# Side-chain chemistry at an antibody interface with a DUF3870 protein

An acidic surface with a few exposed hydrophobic side chains poses a double problem: a binder must cover the nonpolar groups while compensating each carboxylate it takes out of water. The target here, a DUF3870 domain-containing protein from Bacillota, presents such a surface to an antibody Fv. All structures and binding effects are evaluated by computer modelling, and none is measured.

Target sequence: MTQAPQSSKLGHRTATGVISVKYESAYFCGYAKLPSALPTTVTNSGLTLGLLLELETGTILDASVTLLSELAIKMVKSYVIGKNIVDDYESISQEVLYRHQGVAAKPIIKALTDIRRAYIEYMEKNSFFLRS

Starting Fv: VH: DVQLQESGPSLVKPSQTLSLTCSVTGDSITLYRFSWIRKFPGNRLEYMGFVLSRAFTGYNPSLKSRISITRDTSKNQYYLDLNSVTTEDTATYYCANRSPAYWGQGTLVTVSA VL: DIVLTQSPATLSVTPGNSVSLSCRASQSVYRNLHWYQQKSHESPRLLIKYASTLQSGIPSRFSGSGSGTDFTLSINSVETEDFGMYFCQQQFSSIRTFGGGTKLEIK

Here is the predicted structure of the unmutated complex.
Amino acid sequence: MTQAPQSSKLGHRTATGVISVKYESAYFCGYAKLPSALPTTVTNSGLTLGLLLELETGTILDASVTLLSELAIKMVKSYVIGKNIVDDYESISQEVLYRHQGVAAKPIIKALTDIRRAYIEYMEKNSFFLRS
Amino acid sequence: DVQLQESGPSLVKPSQTLSLTCSVTGDSITLYRFSWIRKFPGNRLEYMGFVLSRAFTGYNPSLKSRISITRDTSKNQYYLDLNSVTTEDTATYYCANRSPAYWGQGTLVTVSA
Amino acid sequence: DIVLTQSPATLSVTPGNSVSLSCRASQSVYRNLHWYQQKSHESPRLLIKYASTLQSGIPSRFSGSGSGTDFTLSINSVETEDFGMYFCQQQFSSIRTFGGGTKLEIK
């Protein structure tokens, strides 16, 4: 559906010879519990949603999710890649609720919420790494 | 229902600081990107900058020496300060959030001697 | 800075006819391009996100297409309420930029 923007920028040499290295992306993950299908014999399983974020913008460059179905993984990637973890949080959440029918929908949204919070906190603490 | 409302002076003299307030209801100021955008005479829009948290802000390079966007989470408000204004800063100023998707009604600020 | 060039600057149309508005970006913004409508004395209204996703409450006569550097907003069978300004905006950069706008007016 949406092709993700590609962005990477490593340090470069200036005319003064100063070398600076700035990270352009980072991995953020969130965890949520999946409801058990066997309430008395299976421990709660977990869902980990991972997002590779472009730090300056909050653009989702890539995604991973600990679901067993390759189709389910492909669908989750299609909901999030190319979107913005902050600006599009609501629309991503609504797309998941509408198109991801099953027990994982709300866990995916919970994990997404945690990632958004972690990203904002990370940028609050580290914003000077991104200024040129 | 998300509502954003700009407030502040409608007239500012050159060299002064333009200060505006955006009051937000229906959303927490801590959850989304909150932006200031202005529309010049002649219908050109300029994105001025955003705040996501105290240190997580971004400013249009054309304004970065003069602009500050801050927030007060206890009042659910965020602010624009634009220093050393000139008549070129005469515009309608909007606050907005998300991409943006929700906009205030806008406030006309005239800079004149 | 990512420059968005909109054309034409003014587009005169008789209600009932269809029109297309162009937005060209100075570099690829992939599909991170949005369309806004602004009528006189109103705030901008988001019509389309990510090149082609129609927003809730926007009439289906509006559609968007394109990727990379070339984008089009189409209005099928223009209605009198559609007259006003149309802006494209990129979300590829954290500092958004807007196109110069297209004024849609009655012919």

Binder residues are labelled HC (heavy chain) or LC (light chain), and unlabelled residues belong to the target. Numbering is sequential along each chain rather than following an antibody scheme. Each variant is built on and compared with the template, the best design so far.

## The Glu124 helix and the Asp87 loop

The first variant changes HC serine 53 to aspartate and HC arginine 54 to glycine, both in CDR2. Both original residues hydrogen-bond to Glu124, the arginine through its backbone. Predicted binding is far worse than the template's. No reliable pose emerges, perhaps because a carboxylate now faces Glu124 while a nearby positive charge is gone.

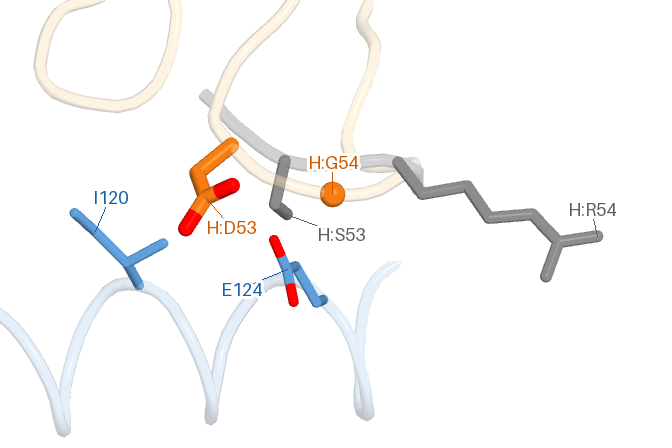
HC serine 53 to aspartate and HC arginine 54 to glycine near Ile120 and Glu124, with old side chains gray, new ones orange and target residues blue. Here and below, any dashes link polar atoms that lie close in one sampled model; the discussion ignores those that don't recur across predictions.

Next come HC tyrosine 32 to glutamate in CDR1 and HC arginine 98 to glutamate in CDR3. The tyrosine grazes Val86, Tyr89, Glu90 and Arg116, and the arginine forms a salt bridge with Glu90. These mutations presumably make a far inferior binder. Its placement is uncertain, and repulsion between the added acids and the acidic surface is a plausible cause.

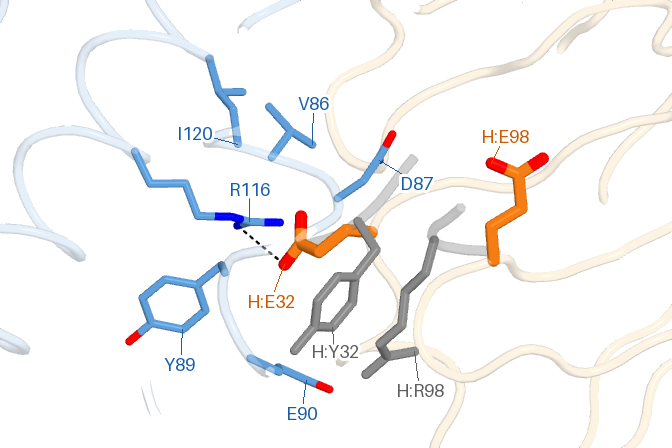
HC tyrosine 32 to glutamate and HC arginine 98 to glutamate near Asp87, Glu90 and Arg116.

Another variant combines HC leucine 52 to methionine with LC tyrosine 50 to methionine, one in each CDR2. The leucine rests on Val86, while the tyrosine lies against Lys83 and Asp88 and hydrogen-bonds to the latter. Binding is expected to be much weaker. The complex cannot be modelled with confidence; two flexible side chains may hold these patches poorly.

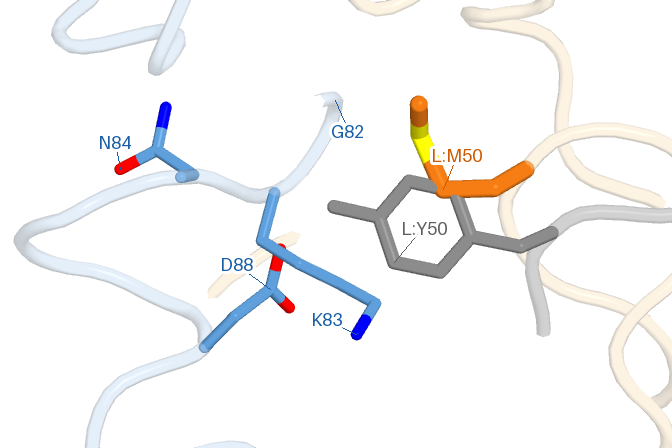
LC tyrosine 50 to methionine near Lys83 and Asp88.

HC serine 53 to glycine is paired with LC serine 93 to lysine in CDR3. The HC serine hydrogen-bonds to Glu124, and the LC serine only brushes Thr57. The binder likely ranks above the template in predicted binding, and both mutations are carried forward. Neither new residue makes much contact, but HC Leu52 gains Ile120 and HC Phe56 trades Tyr119 for Ser127, while backbone hydrogen bonds to Arg116 and Glu124 are lost. Glycine may let the loop settle differently, and lysine may help through its charge.

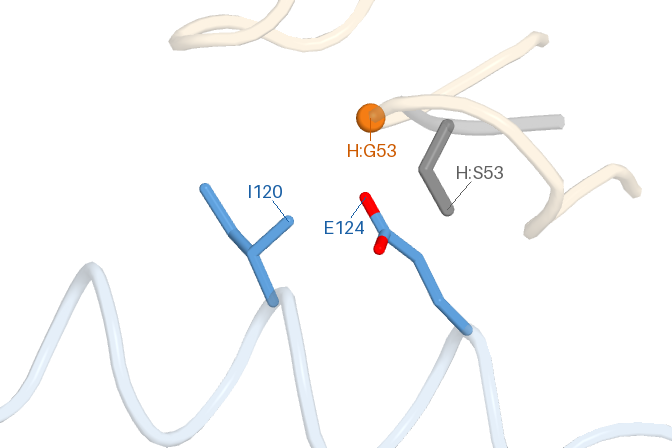
HC serine 53 to glycine near Ile120 and Glu124.

The next variant reverts HC glycine 53 to serine and changes HC phenylalanine 56 to arginine. The glycine lightly touches Ile120 and Glu124, and the ring covers Met123 and Ser127. The pair greatly weakens the modelled interaction, leaving no dependable pose. Since the starting design accommodates that serine, replacing a hydrophobic ring with a charge is the likelier cause.

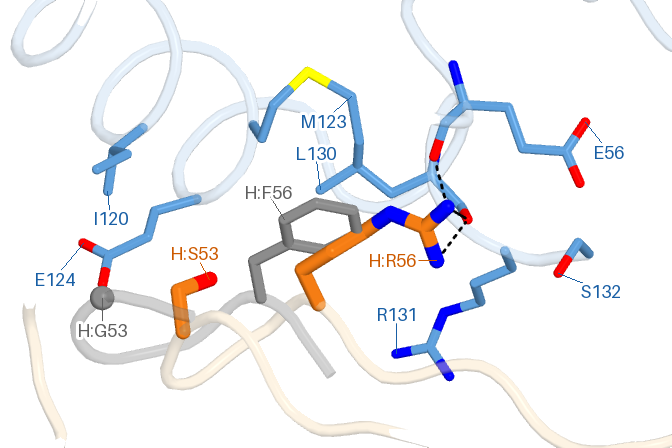
HC phenylalanine 56 to arginine and HC glycine 53 to serine near Met123 and Glu124.

## The Glu54–Thr57 segment and the Val86 patch

HC alanine 55 to arginine is combined with LC phenylalanine 92 to arginine. The alanine sits against Glu124, and the CDR3 phenylalanine skims Glu54 and Thr57. Calculations indicate that the pair favors complex formation, so this variant becomes the template. HC Arg55 stays against Glu124, LC Arg92 forms a salt bridge with Glu54, and LC Ser94 gains a backbone hydrogen bond to Glu56, although LC Gln91 loses its bond to Asp87. Charge complementarity probably contributes, but the two mutations cannot be credited separately.

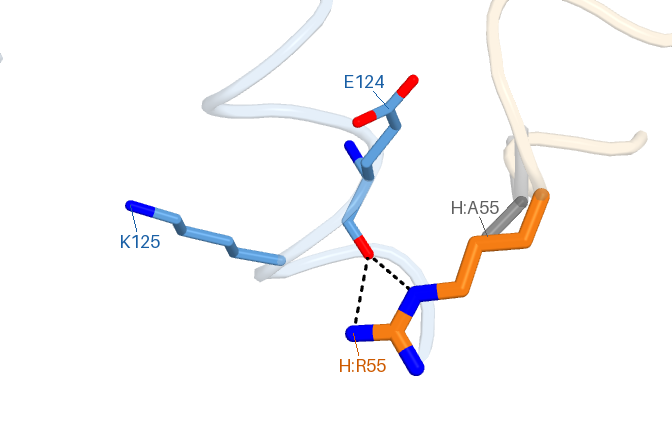
HC alanine 55 to arginine near Glu124 and Lys125.

HC arginine 33 to tyrosine comes with HC serine 99 to glycine. The arginine pairs with Asp87 and hydrogen-bonds to the Thr57 backbone, while the serine is barely in reach of Asp87 and Asp88. Predicted binding is worse than the template's. The tyrosine keeps the Thr57 bond and adds Val86 packing and a bond to Tyr119, and both new backbones bond to Asp87. These additions apparently fail to offset the lost salt bridge and the lost packing of HC Leu31 on Arg116.

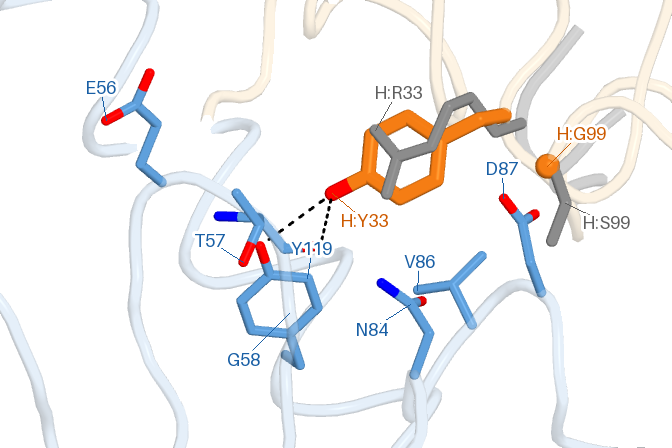
HC arginine 33 to tyrosine and HC serine 99 to glycine near Thr57, Asp87 and Tyr119.

The following mutations are HC phenylalanine 56 to asparagine and, in CDR1, LC asparagine 32 to serine. The ring lies across Met123, Glu124 and Ser127, whereas the LC asparagine just touches Gly82. The resulting binder is presumably inferior to the template. HC Asn56 only grazes Met123 and Ser127, and LC Ser32 has no lasting contact, again suggesting that Met123 prefers a broad nonpolar partner.

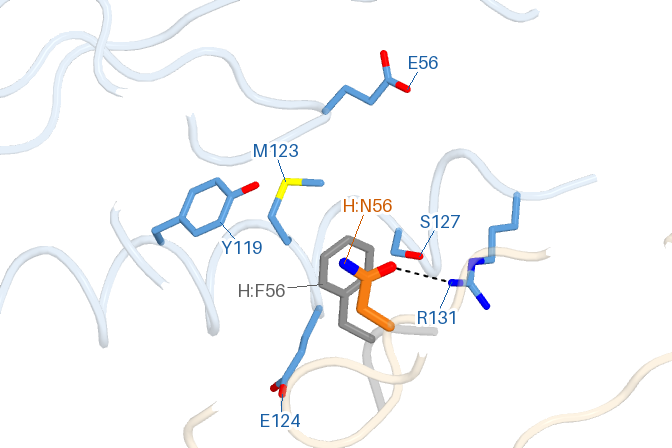
HC phenylalanine 56 to asparagine near Met123, Glu124 and Ser127.

HC leucine 52 to valine accompanies LC serine 94 to proline. The leucine contacts Val86 and Ile120, and the serine hydrogen-bonds to Glu56 through both side chain and backbone. There is reason to expect weaker binding. Valine retains both hydrophobic partners, while proline lies against Glu56 and Thr57 but cannot donate a hydrogen bond, which may account for the loss.

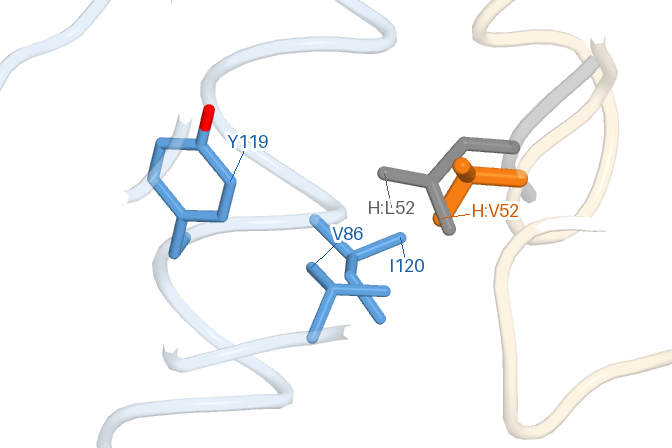
HC leucine 52 to valine near Val86 and Ile120.

Both CDR3 loops change with HC arginine 98 to lysine and LC isoleucine 95 to arginine. The arginine rests on Asp87 and pairs with Glu90; the isoleucine makes no stable contact. This variant likely ranks below the template as a binder. Lysine keeps the salt bridge but not the Asp87 packing, LC Arg95 finds no partner, and LC Ser94 loses its backbone bond to Glu56. Added positive charge alone seems insufficient.

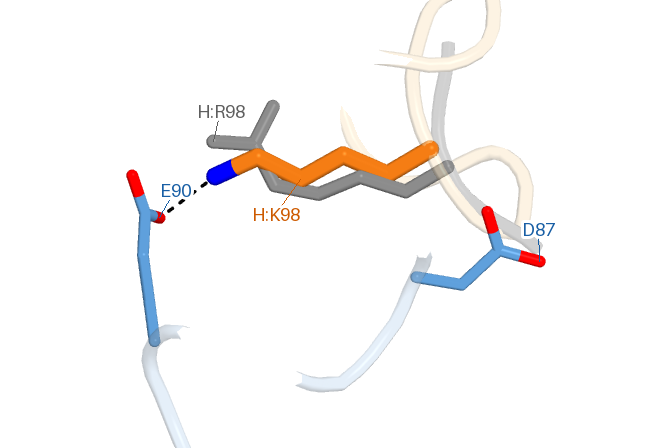
HC arginine 98 to lysine near Asp87 and Glu90.

HC glycine 53 to phenylalanine is tested with LC tyrosine 50 to glycine. The glycine sits loosely by Ile120 and Glu124, and the tyrosine engages Lys83 and Asp88. Together the mutations weaken the predicted interaction. The new ring reaches Val86, Ile120, Met123 and Glu124, but LC Gly50 loses hold and the pose shifts. HC Leu31, HC Arg33 and HC Leu52 give up Arg116, Thr57 and Ile120, respectively, so the ring may be displacing its neighbors.

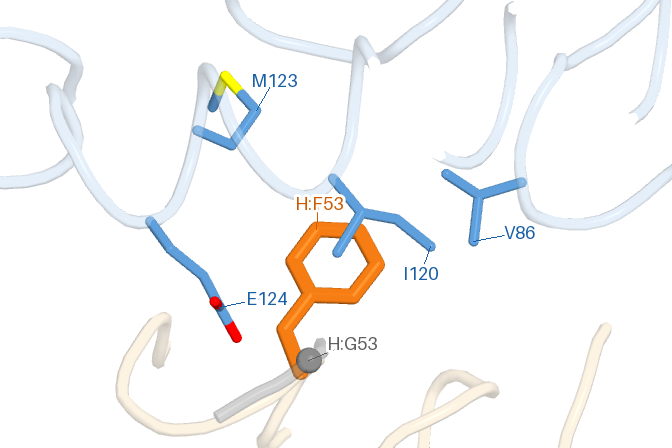
HC glycine 53 to phenylalanine near Val86, Ile120, Met123 and Glu124.

## Glu56, Ser127 and the surrounding acids

HC tyrosine 32 to asparagine is paired with HC glycine 58 to arginine in CDR2. The tyrosine skims Val86, Tyr89, Glu90 and Arg116, and the glycine has no persistent contact. Calculations indicate more favorable complex formation, and both mutations join the template. HC Asn32 remains peripheral, while HC Arg58 forms a salt bridge with Glu56 and a hydrogen bond to the Ser127 backbone. LC Gln91 regains Asp87 as LC Ser94 loses its backbone bond. The arginine's link between two target segments is a plausible benefit, though it is not tested alone.

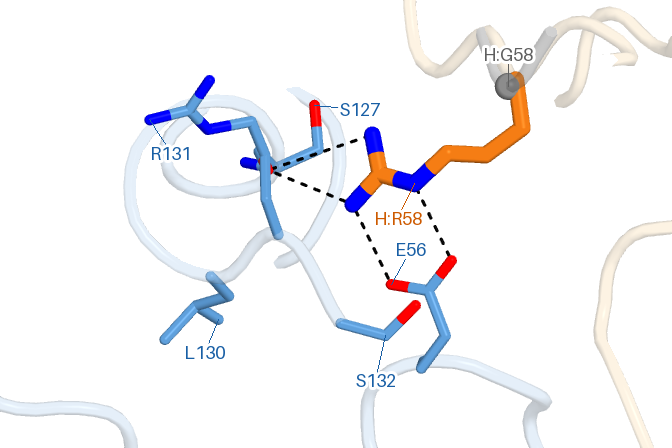
HC glycine 58 to arginine near Glu56 and Ser127.

HC arginine 54 to serine and HC arginine 58 to lysine alter a contact with Glu124 and the link between Glu56 and Ser127, respectively. Predicted binding is about equal to that of the template, which is retained. Serine adds a side-chain hydrogen bond to Glu124, and lysine keeps the salt bridge without reaching Ser127. LC Ser94 recovers its backbone bond, while HC Arg55 and LC Gln91 lose their hydrogen bonds. These gains and losses may roughly cancel.

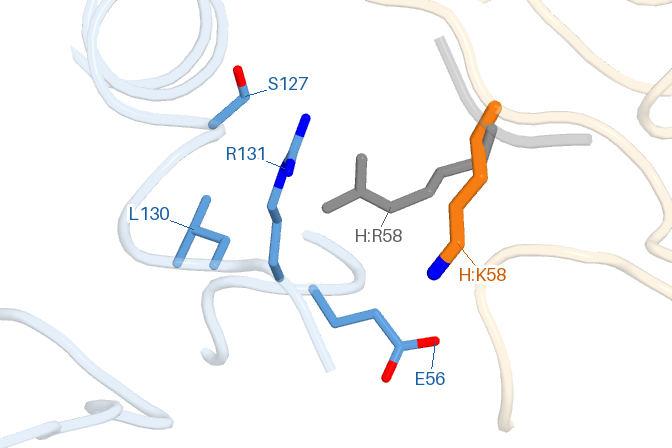
HC arginine 58 to lysine near Glu56 and Ser127.

HC glycine 53 to phenylalanine returns, now with LC glutamine 91 to histidine. The glycine grazes Ile120 and Glu124, and the glutamine hydrogen-bonds to Asp87. The pair presumably yields an inferior binder. Histidine makes no steady contact, while the ring packs broadly, now reaching Tyr119 too. Despite new hydrogen bonds to Arg116, the same three HC contacts disappear as with the earlier phenylalanine, supporting the inference of crowding.

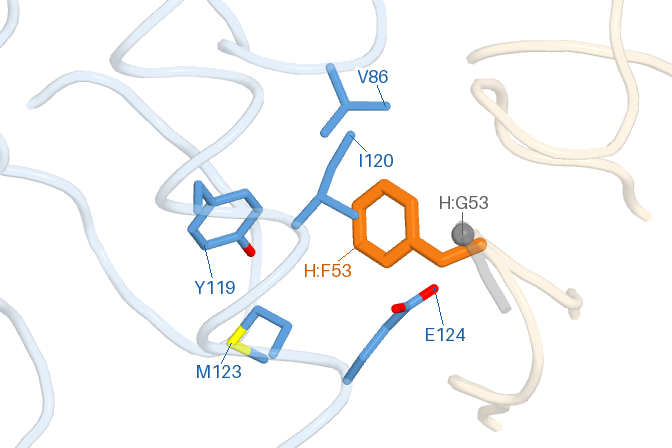
HC glycine 53 to phenylalanine near Val86, Tyr119, Ile120 and Met123.

HC serine 99 to leucine is combined with LC arginine 92 to proline. The serine lightly touches Asp87 and Asp88, and the arginine pairs with Glu54. Binding is expected to weaken. Leucine only brushes Asp87 and proline only Thr57, so probably nothing compensates for losing the salt bridge and the bond from LC Gln91 to Asp87.

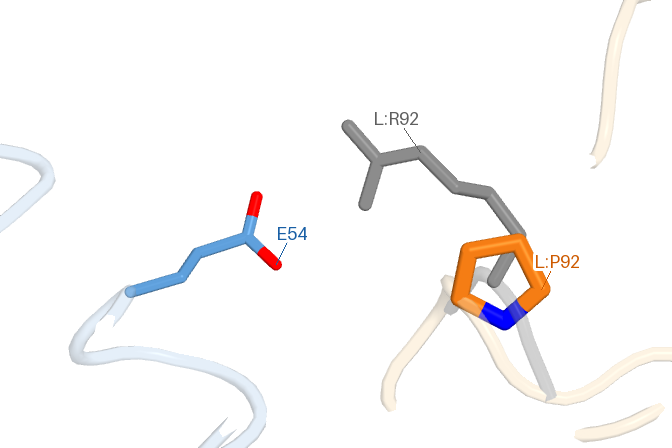
LC arginine 92 to proline near Glu54.

HC arginine 55 to asparagine comes with LC tyrosine 50 to leucine. The arginine lies against Glu124 and bonds to its backbone; the tyrosine covers Lys83 and hydrogen-bonds to Asp88. This variant likely ranks alongside the template as a binder and is not adopted. Both replacements keep the packing but drop the hydrogen bonds, and HC Arg33 and HC Arg98 each lose a contact. LC Gln91 switches to Asp88 and LC Lys49 bonds to the Asp87 backbone, possibly compensating.

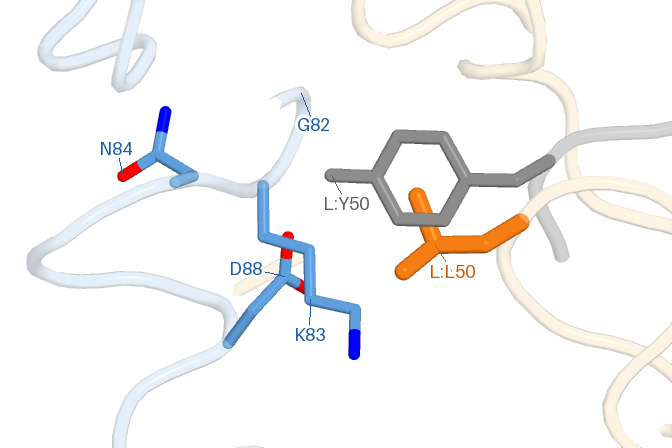
LC tyrosine 50 to leucine near Lys83 and Asp88.

## The complete interface

The best design carries HC Asn32, HC Gly53, HC Arg55, HC Arg58, LC Arg92 and LC Lys93. It is predicted to bind far better than the starting Fv, with a confidently modelled interface.

Final Fv: VH: DVQLQESGPSLVKPSQTLSLTCSVTGDSITLNRFSWIRKFPGNRLEYMGFVLGRRFTRYNPSLKSRISITRDTSKNQYYLDLNSVTTEDTATYYCANRSPAYWGQGTLVTVSA VL: DIVLTQSPATLSVTPGNSVSLSCRASQSVYRNLHWYQQKSHESPRLLIKYASTLQSGIPSRFSGSGSGTDFTLSINSVETEDFGMYFCQQQRKSIRTFGGGTKLEIK

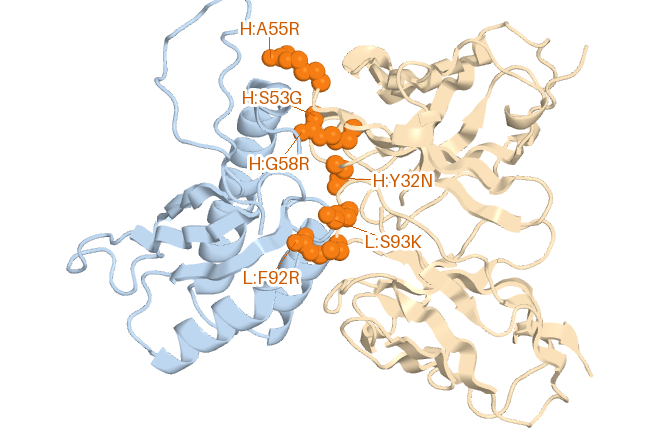
The final complex, with the target pale blue, the binder pale orange and side chains that differ from the start as orange spheres.

The predictions favor positive side chains placed directly against target acids: HC Arg33 and LC Arg96 at Asp87, LC Lys49 at Asp88, LC Arg92 at Glu54, and arginine or lysine at HC 58 for Glu56. HC Arg98 adds packing on Asp87, and LC Gln91 and LC Ser94 supply hydrogen bonds to Asp87 and Glu56.

The nonpolar patch appears best served by HC Leu52 over Val86 and Ile120 and HC Phe56 over Met123, with glycine leaving room at HC 53. HC 54 and HC 55 seem to accept neutral polar residues beside Glu124, and LC 50 accepts tyrosine or leucine against Lys83 and Asp88.

Because every mutation is tested in a pair, these preferences are inferences. The predictions argue against adding acids, placing bulk at HC 53 or a polar group at HC 56, and giving up salt bridges or hydrogen-bond donors merely for more packing.